The target was acyl carrier protein from Mycoplasmatota.

Target sequence: MNFQDIVFKELKKLTKKPFDLDTLIKDLNIDSLDLVLLVSDLESKFKIEIKDEELMNLKTINDIIDIINQKYIK

Starting nanobody, numbered sequentially along the chain: QWQLVESGGGLVQAGGSLRLSCTASGFSIRYLLLGWYRQTAGNEREWVAFIDDDLTRTYADSVKGRFTISRDNAKNTVYLQMNSLKPEDTAVYYCAAIRWDDVLEIHWGQGTPVTVSS

Here is the predicted structure of the unmutated complex.
Amino acid sequence: MNFQDIVFKELKKLTKKPFDLDTLIKDLNIDSLDLVLLVSDLESKFKIEIKDEELMNLKTINDIIDIINQKYIK
Amino acid sequence: QWQLVESGGGLVQAGGSLRLSCTASGFSIRYLLLGWYRQTAGNEREWVAFIDDDLTRTYADSVKGRFTISRDNAKNTVYLQMNSLKPEDTAVYYCAAIRWDDVLEIHWGQGTPVTVSS
């Protein structure tokens, strides 16, 4: 499963700014509601739980993909 | 220390109503996104409703038209009015306070159980 393609597709719905894996999430101008809904959607799609301390460590787009890879059970 | 306490849960018959309350202590809710989530046995916690600081409200499709989220910043409290309850609404309900600066931070309550019997 290509998590990058899924995450990029969802992010393109939320921001018009260009981004890559090294882009800081805070620089995307996504409001708090959209971001929380994105996290909830990703948890549901991949059947994963992202703990509160892990959320606070997600700074770049690559961090989102890495946490999905870490927690995803085939 | 941030603390959220839910109340108002209980047993209700299908078609009935409940009002959940969640009061914050140790912080002000005034500028925060607030929400309700619920969790059924064997499933992940799912979002139910959000209300931001400008009073924009967003609902999950399964509860639209039946549930209303509101906030009273002076009482540091968020509410969930649940009408036309169905057995499918049976869950533990959690309130959440969401801060978004450089990182996403969510504070959870302890949960209040709601049971809707047919």

All structures and binding effects were computed, and none was tested experimentally.

Round 1 introduced L104Y in the binder's CDR3. The starting design had no reliable placement on the target, so Leu104 had no assignable partners. The predicted effect was negative. The variant's placement was also uncertain, leaving no contacts to explain the result.

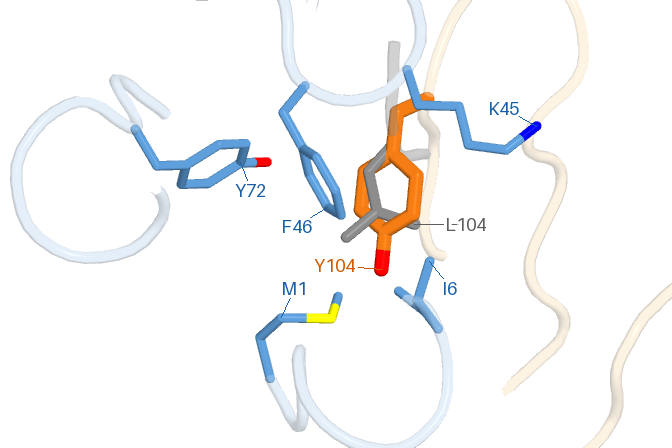
L104Y near target Ile6, Phe46 and Tyr72, with the old binder laid onto the new pose (old side chain gray, new one orange, target residues blue). In every panel, a dashed line is a polar contact in that particular model; a bond that most other predictions lack is treated as absent in the text.

Round 2 tried D102F, exchanging a CDR3 aspartate of unknown contacts for an aromatic ring. It came out behind the starting design in the prediction. No dependable binding mode emerged to show why.

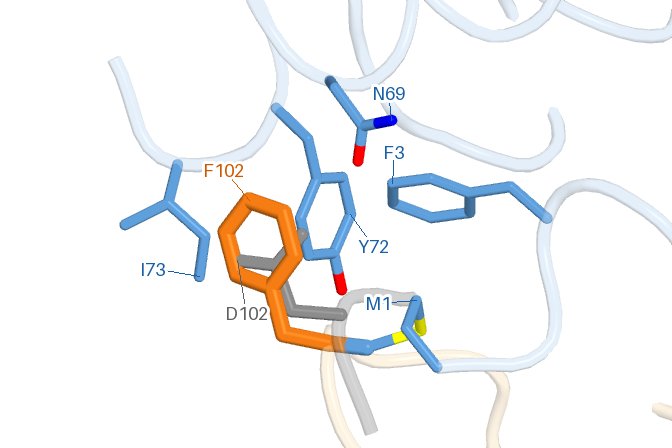
D102F near target Phe3, Tyr72 and Ile73, with the old binder superposed on the new pose.

In round 3, I98W enlarged the binder's Ile98, another CDR3 residue without defined partners. The mutation was predicted to be deleterious. The complex remained unresolved, so the fit of the indole could not be judged.

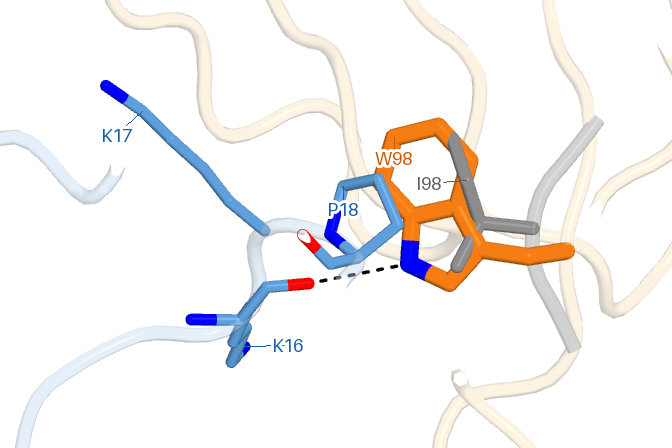
I98W beside target Lys16, Lys17 and Pro18, with the old binder laid onto the new pose.

Round 4 made W100M, replacing the ring of CDR3 Trp100, whose contacts were undetermined, with a flexible chain. This was predicted to diminish binding. Methionine could not be assigned trustworthy contacts either.

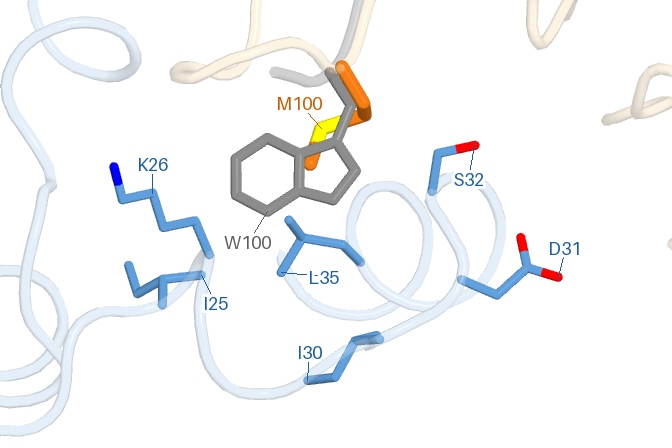
W100M with target Ile25, Lys26, Ser32 and Leu35.

Round 5 returned to the binder's unplaced Asp102 with D102Y. The variant was predicted to bind more weakly than the start. Like phenylalanine, tyrosine left the docking uncertain and the cause unclear.

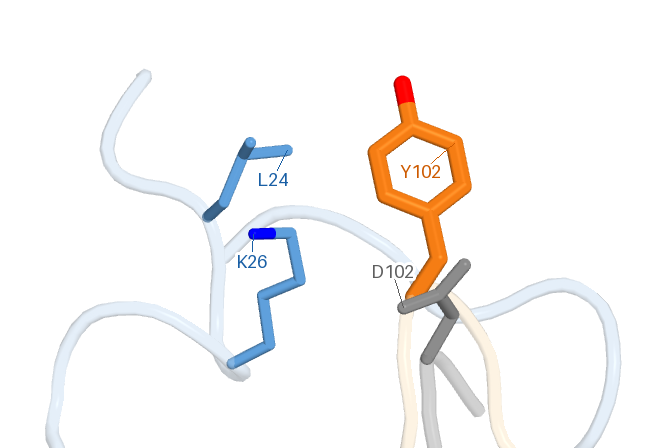
D102Y with target Leu24 and Lys26.

Round 6 paired V103T with L104D, making two hydrophobic CDR3 residues of unknown contacts more polar. Together their predicted effect was negative. There was no credible interface to inspect, and the two contributions could not be separated.

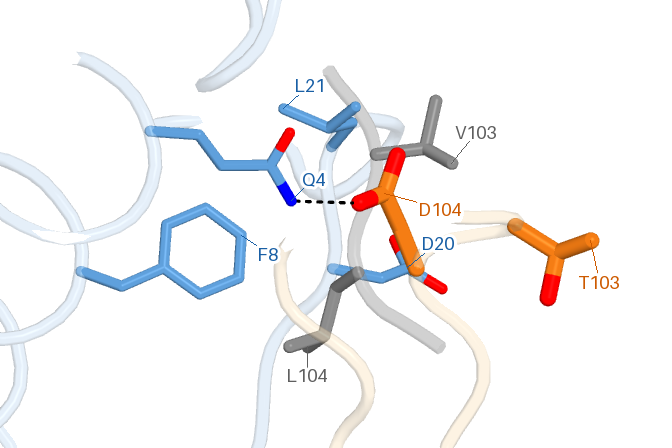
V103T and L104D near target Gln4, Phe8, Asp20 and Leu21, with the old binder overlaid on the new pose.

In round 7, E105G removed the side chain of CDR3 Glu105, which had no established partner. The variant came out behind in the prediction. Its placement was too doubtful to suggest a reason, and the starting design remained the incumbent.

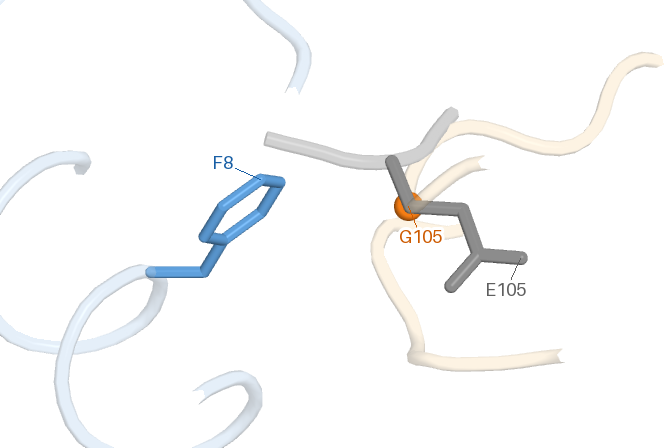
E105G near target Phe8, with the old binder laid onto the new pose.

Round 8 moved to CDR2 with T58V, at a threonine whose contacts were likewise undefined. The mutation was predicted to boost binding greatly, and the variant became the incumbent. The complex now had a well-defined arrangement, with binder Val58 against target Leu33 on a helix. Valine has nearly threonine's shape but carries a methyl in place of the hydroxyl, which probably suited this hydrophobic surface by avoiding burial of a polar group.

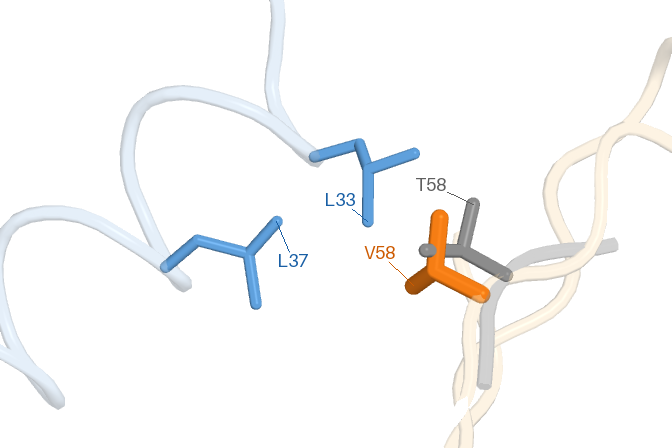
T58V with target Leu33 and Leu37.

Round 9 combined L33V in CDR1 with L104R. The binder's Leu33 had rested against target Ser32, Leu33 and Val36, and its Leu104 against target Leu35, Val36 and Leu55. The pair was predicted to be strongly deleterious. Val33 kept the same partners, while Arg104 retained Leu55 and formed a salt bridge with target Asp52 but lost Leu35 and Val36. The binder shifted: its Tyr37, Trp47 and Phe50 reached target Ser40, and its Trp100 left target Ile25 and Lys26. The new contacts apparently did not repay the lost packing, though neither mutation could be blamed alone.

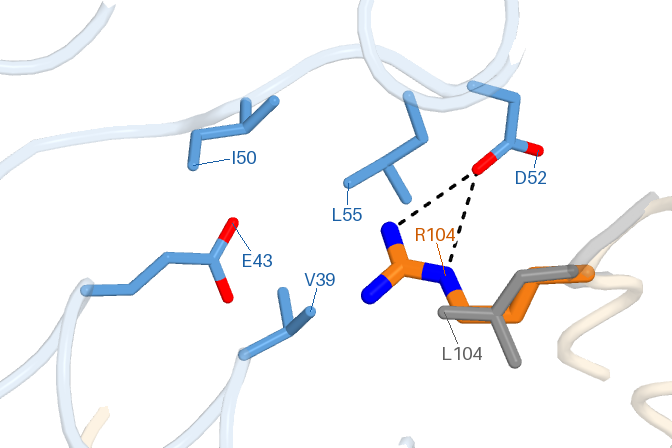
L104R with target Val39, Asp52 and Leu55, with the old binder superposed on the new pose.

Round 10 tested L104K by itself, at the same leucine touching target Leu35, Val36 and Leu55. The variant was predicted to bind much more weakly than the incumbent. It no longer docked convincingly, plausibly because a charged amine was costly among those nonpolar side chains.

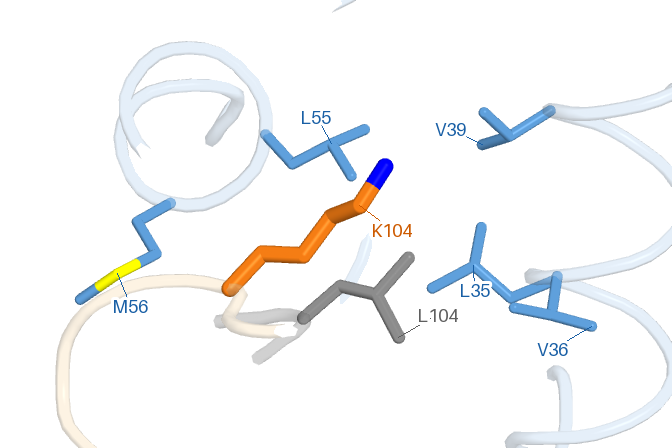
L104K among target Leu35, Val36 and Leu55, with the variant laid onto the earlier design's pose.

Round 11 brought together L33Q and F50I. Binder Leu33 had contacted target Ser32, Leu33 and Val36, while Phe50 in CDR2 had covered target Leu33, Val36 and Leu37. The predicted effect was strongly negative. The binding mode became uncertain, perhaps because glutamine brought a polar amide to a hydrophobic helix face, although the β-branched isoleucine could also have contributed.

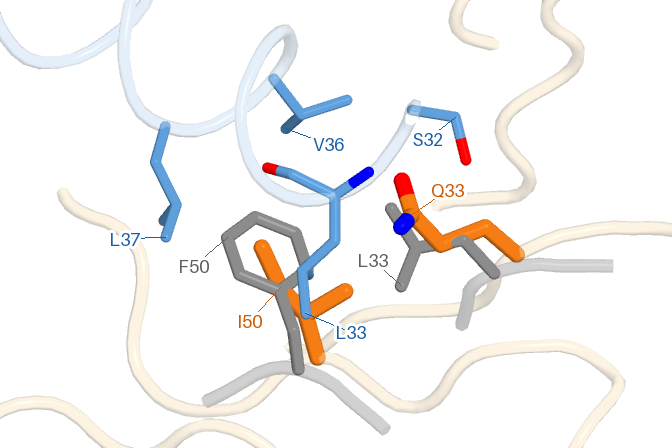
L33Q and F50I with target Ser32, Leu33, Val36 and Leu37.

In round 12, I106V shortened a CDR3 isoleucine that only grazed target Val36, Asp52 and Leu55. It came out behind the incumbent in the prediction. Val106 still brushed Asp52 and Leu55 but no longer reached Val36. Such marginal contacts offered little explanation.

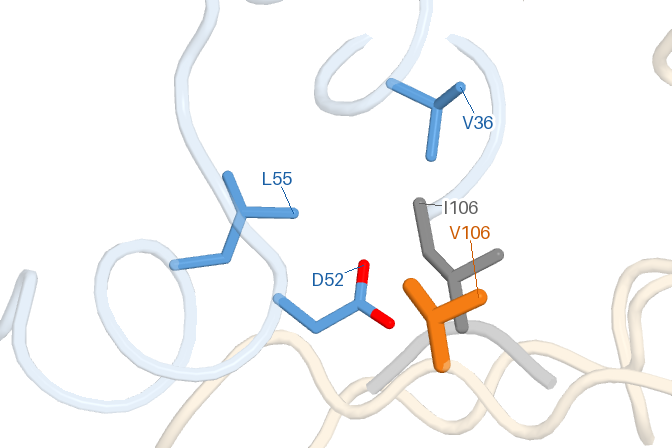
I106V with target Val36, Asp52 and Leu55.

Round 13 applied L33G, deleting the binder side chain that met target Ser32, Leu33 and Val36. This was predicted to diminish binding sharply. The model lost its defined interface, suggesting that the leucine supplied important packing, though glycine may also have loosened CDR1.

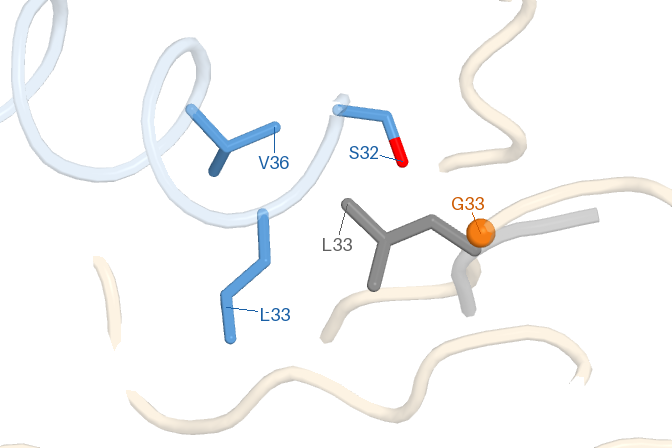
L33G with target Ser32, Leu33 and Val36.

Round 14 used F50N to put a small amide where the binder's phenyl ring had lain over target Leu33, Val36 and Leu37. The variant fell far behind in the prediction. Asn50 had no dependable contacts, and it was probably too polar and too short to cover that patch.

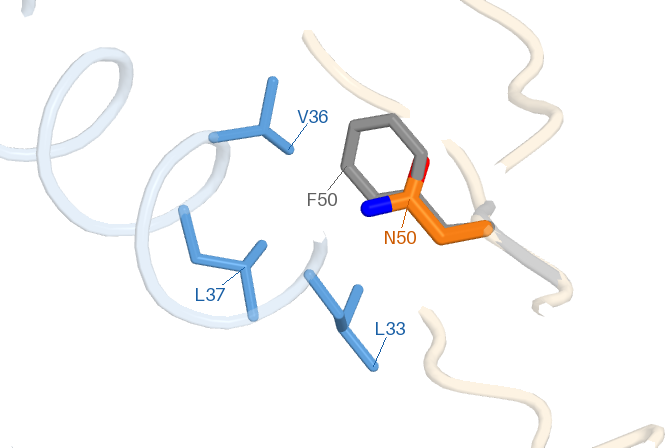
F50N near target Leu33, Val36 and Leu37, with the variant overlaid on the earlier design's pose.

Round 15 joined W100Q to L104F. Binder Trp100 had touched target Ile25, Lys26, Asp31, Ser32 and Leu35 and hydrogen-bonded to the backbone of Ile30, while binder Leu104 had met target Leu35, Val36 and Leu55. The combination was predicted to be highly deleterious. No reliable arrangement remained. Losing the broad indole surface was a likely cause, but the effect of Phe104 was not isolated.

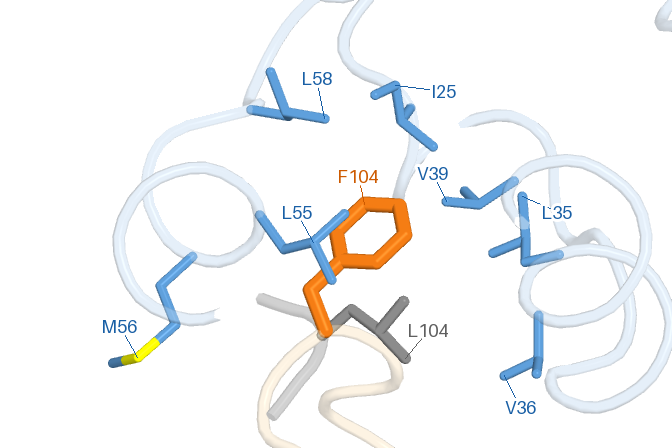
L104F with target Leu35, Val36, Val39, Leu55 and Met56.

Round 16 used F50L to put an aliphatic chain in place of the ring contacting target Leu33, Val36 and Leu37. The variant was predicted to bind more tightly and became the incumbent, retaining T58V. Leu50 kept target Leu33 and Leu37 but gave up Val36, and binder Thr56 gained contact with target Leu33. A smaller residue that stayed hydrophobic may have let CDR2 settle more snugly against the helix.

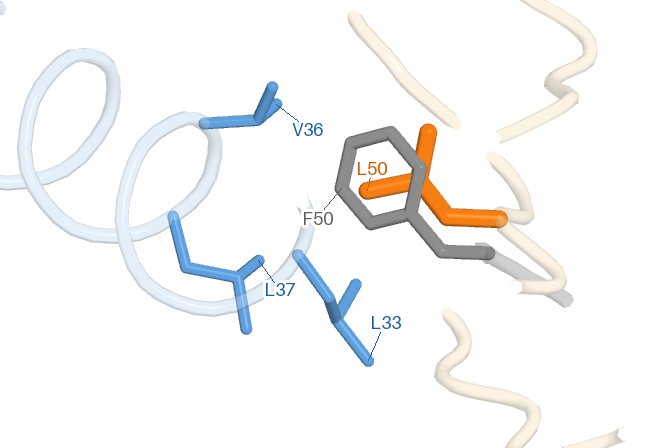
F50L with target Leu33, Val36 and Leu37.

Round 17 combined L33H and V103S. Binder Leu33 had still sat against target Ser32, Leu33 and Val36, and binder Val103 against target Met56 and Lys59. The predicted effect was large and negative. The binder could no longer be placed with confidence, possibly because two nonpolar contact residues had become polar, though their separate costs were unknown.

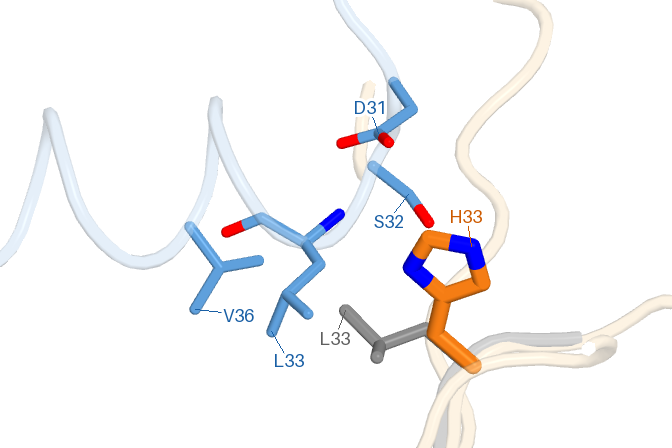
L33H near target Asp31, Ser32, Leu33 and Val36, with the variant laid onto the earlier design's pose.

Round 18 paired L104Y with I106V. In the incumbent, Leu104 touched target Leu35, Val36 and Leu55, and Ile106 touched Leu55. The pair was predicted to be beneficial and was kept. Tyr104 hydrogen-bonded to target Asp52 and lay against Asp52, Leu55 and Met56, while Val106 also met Asp52. Binder Trp100 gave up target Ile25, Lys26 and the bond to Ile30, gaining Val36, Val39 and a backbone hydrogen bond to Ser32. Each mutation had come out behind alone on an earlier design, so the gain may have depended on a joint rearrangement of CDR3, on the CDR2 mutations already present, or on both.

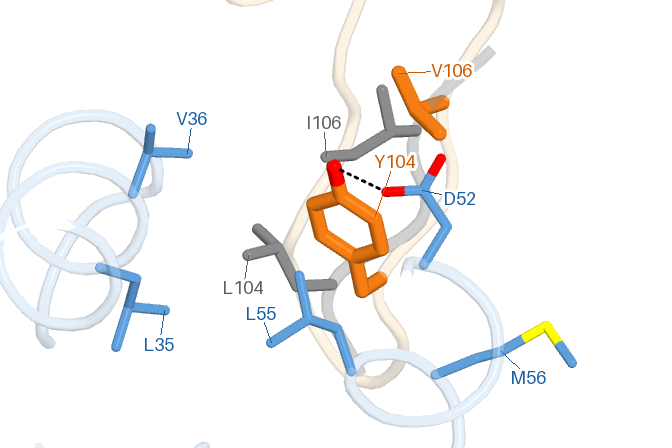
L104Y and I106V with target Leu35, Val36, Asp52, Leu55 and Met56.

The best design carried F50L, T58V, L104Y and I106V. It had a confidently modeled interface and was predicted to bind far more tightly than the start.

Final sequence: QWQLVESGGGLVQAGGSLRLSCTASGFSIRYLLLGWYRQTAGNEREWVALIDDDLTRVYADSVKGRFTISRDNAKNTVYLQMNSLKPEDTAVYYCAAIRWDDVYEVHWGQGTPVTVSS

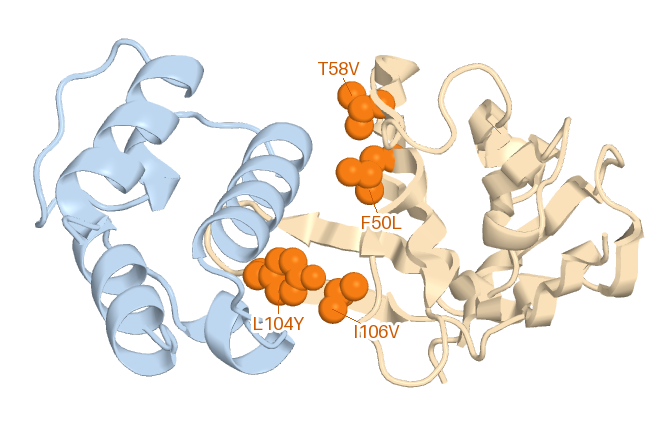
The whole final complex, with the target pale blue, the binder pale orange and side chains that differ from the start as orange spheres.

The predictions favored a binder that covered the target's helical Leu33, Val36 and Leu37 with aliphatic side chains. Valine at binder position 58 gave the largest gain, leucine at 50 outperformed phenylalanine, and every variant lacking leucine at 33 fell far behind. In CDR3 they favored Ile98 on target Val36, a broad Trp100 across target Ser32, Leu35, Val36 and Val39, and Val103 on target Met56. Tyr104 and Val106 were favored as a pair beside target Asp52.

Polar groups in the best model bordered this hydrophobic center: binder Asp102 formed a salt bridge with target Lys26, and framework Trp47 and Trp108 hydrogen-bonded to target Ser40 and Asp52, respectively. Binder Glu44 and Asp52 remained near like charges at target Glu49 and Asp31, at an untested cost. The predictions argued against polar residues at binder positions 50 and 58, removing the side chain at 33, shrinking Trp100, and placing a charge at 104, even one able to form a salt bridge.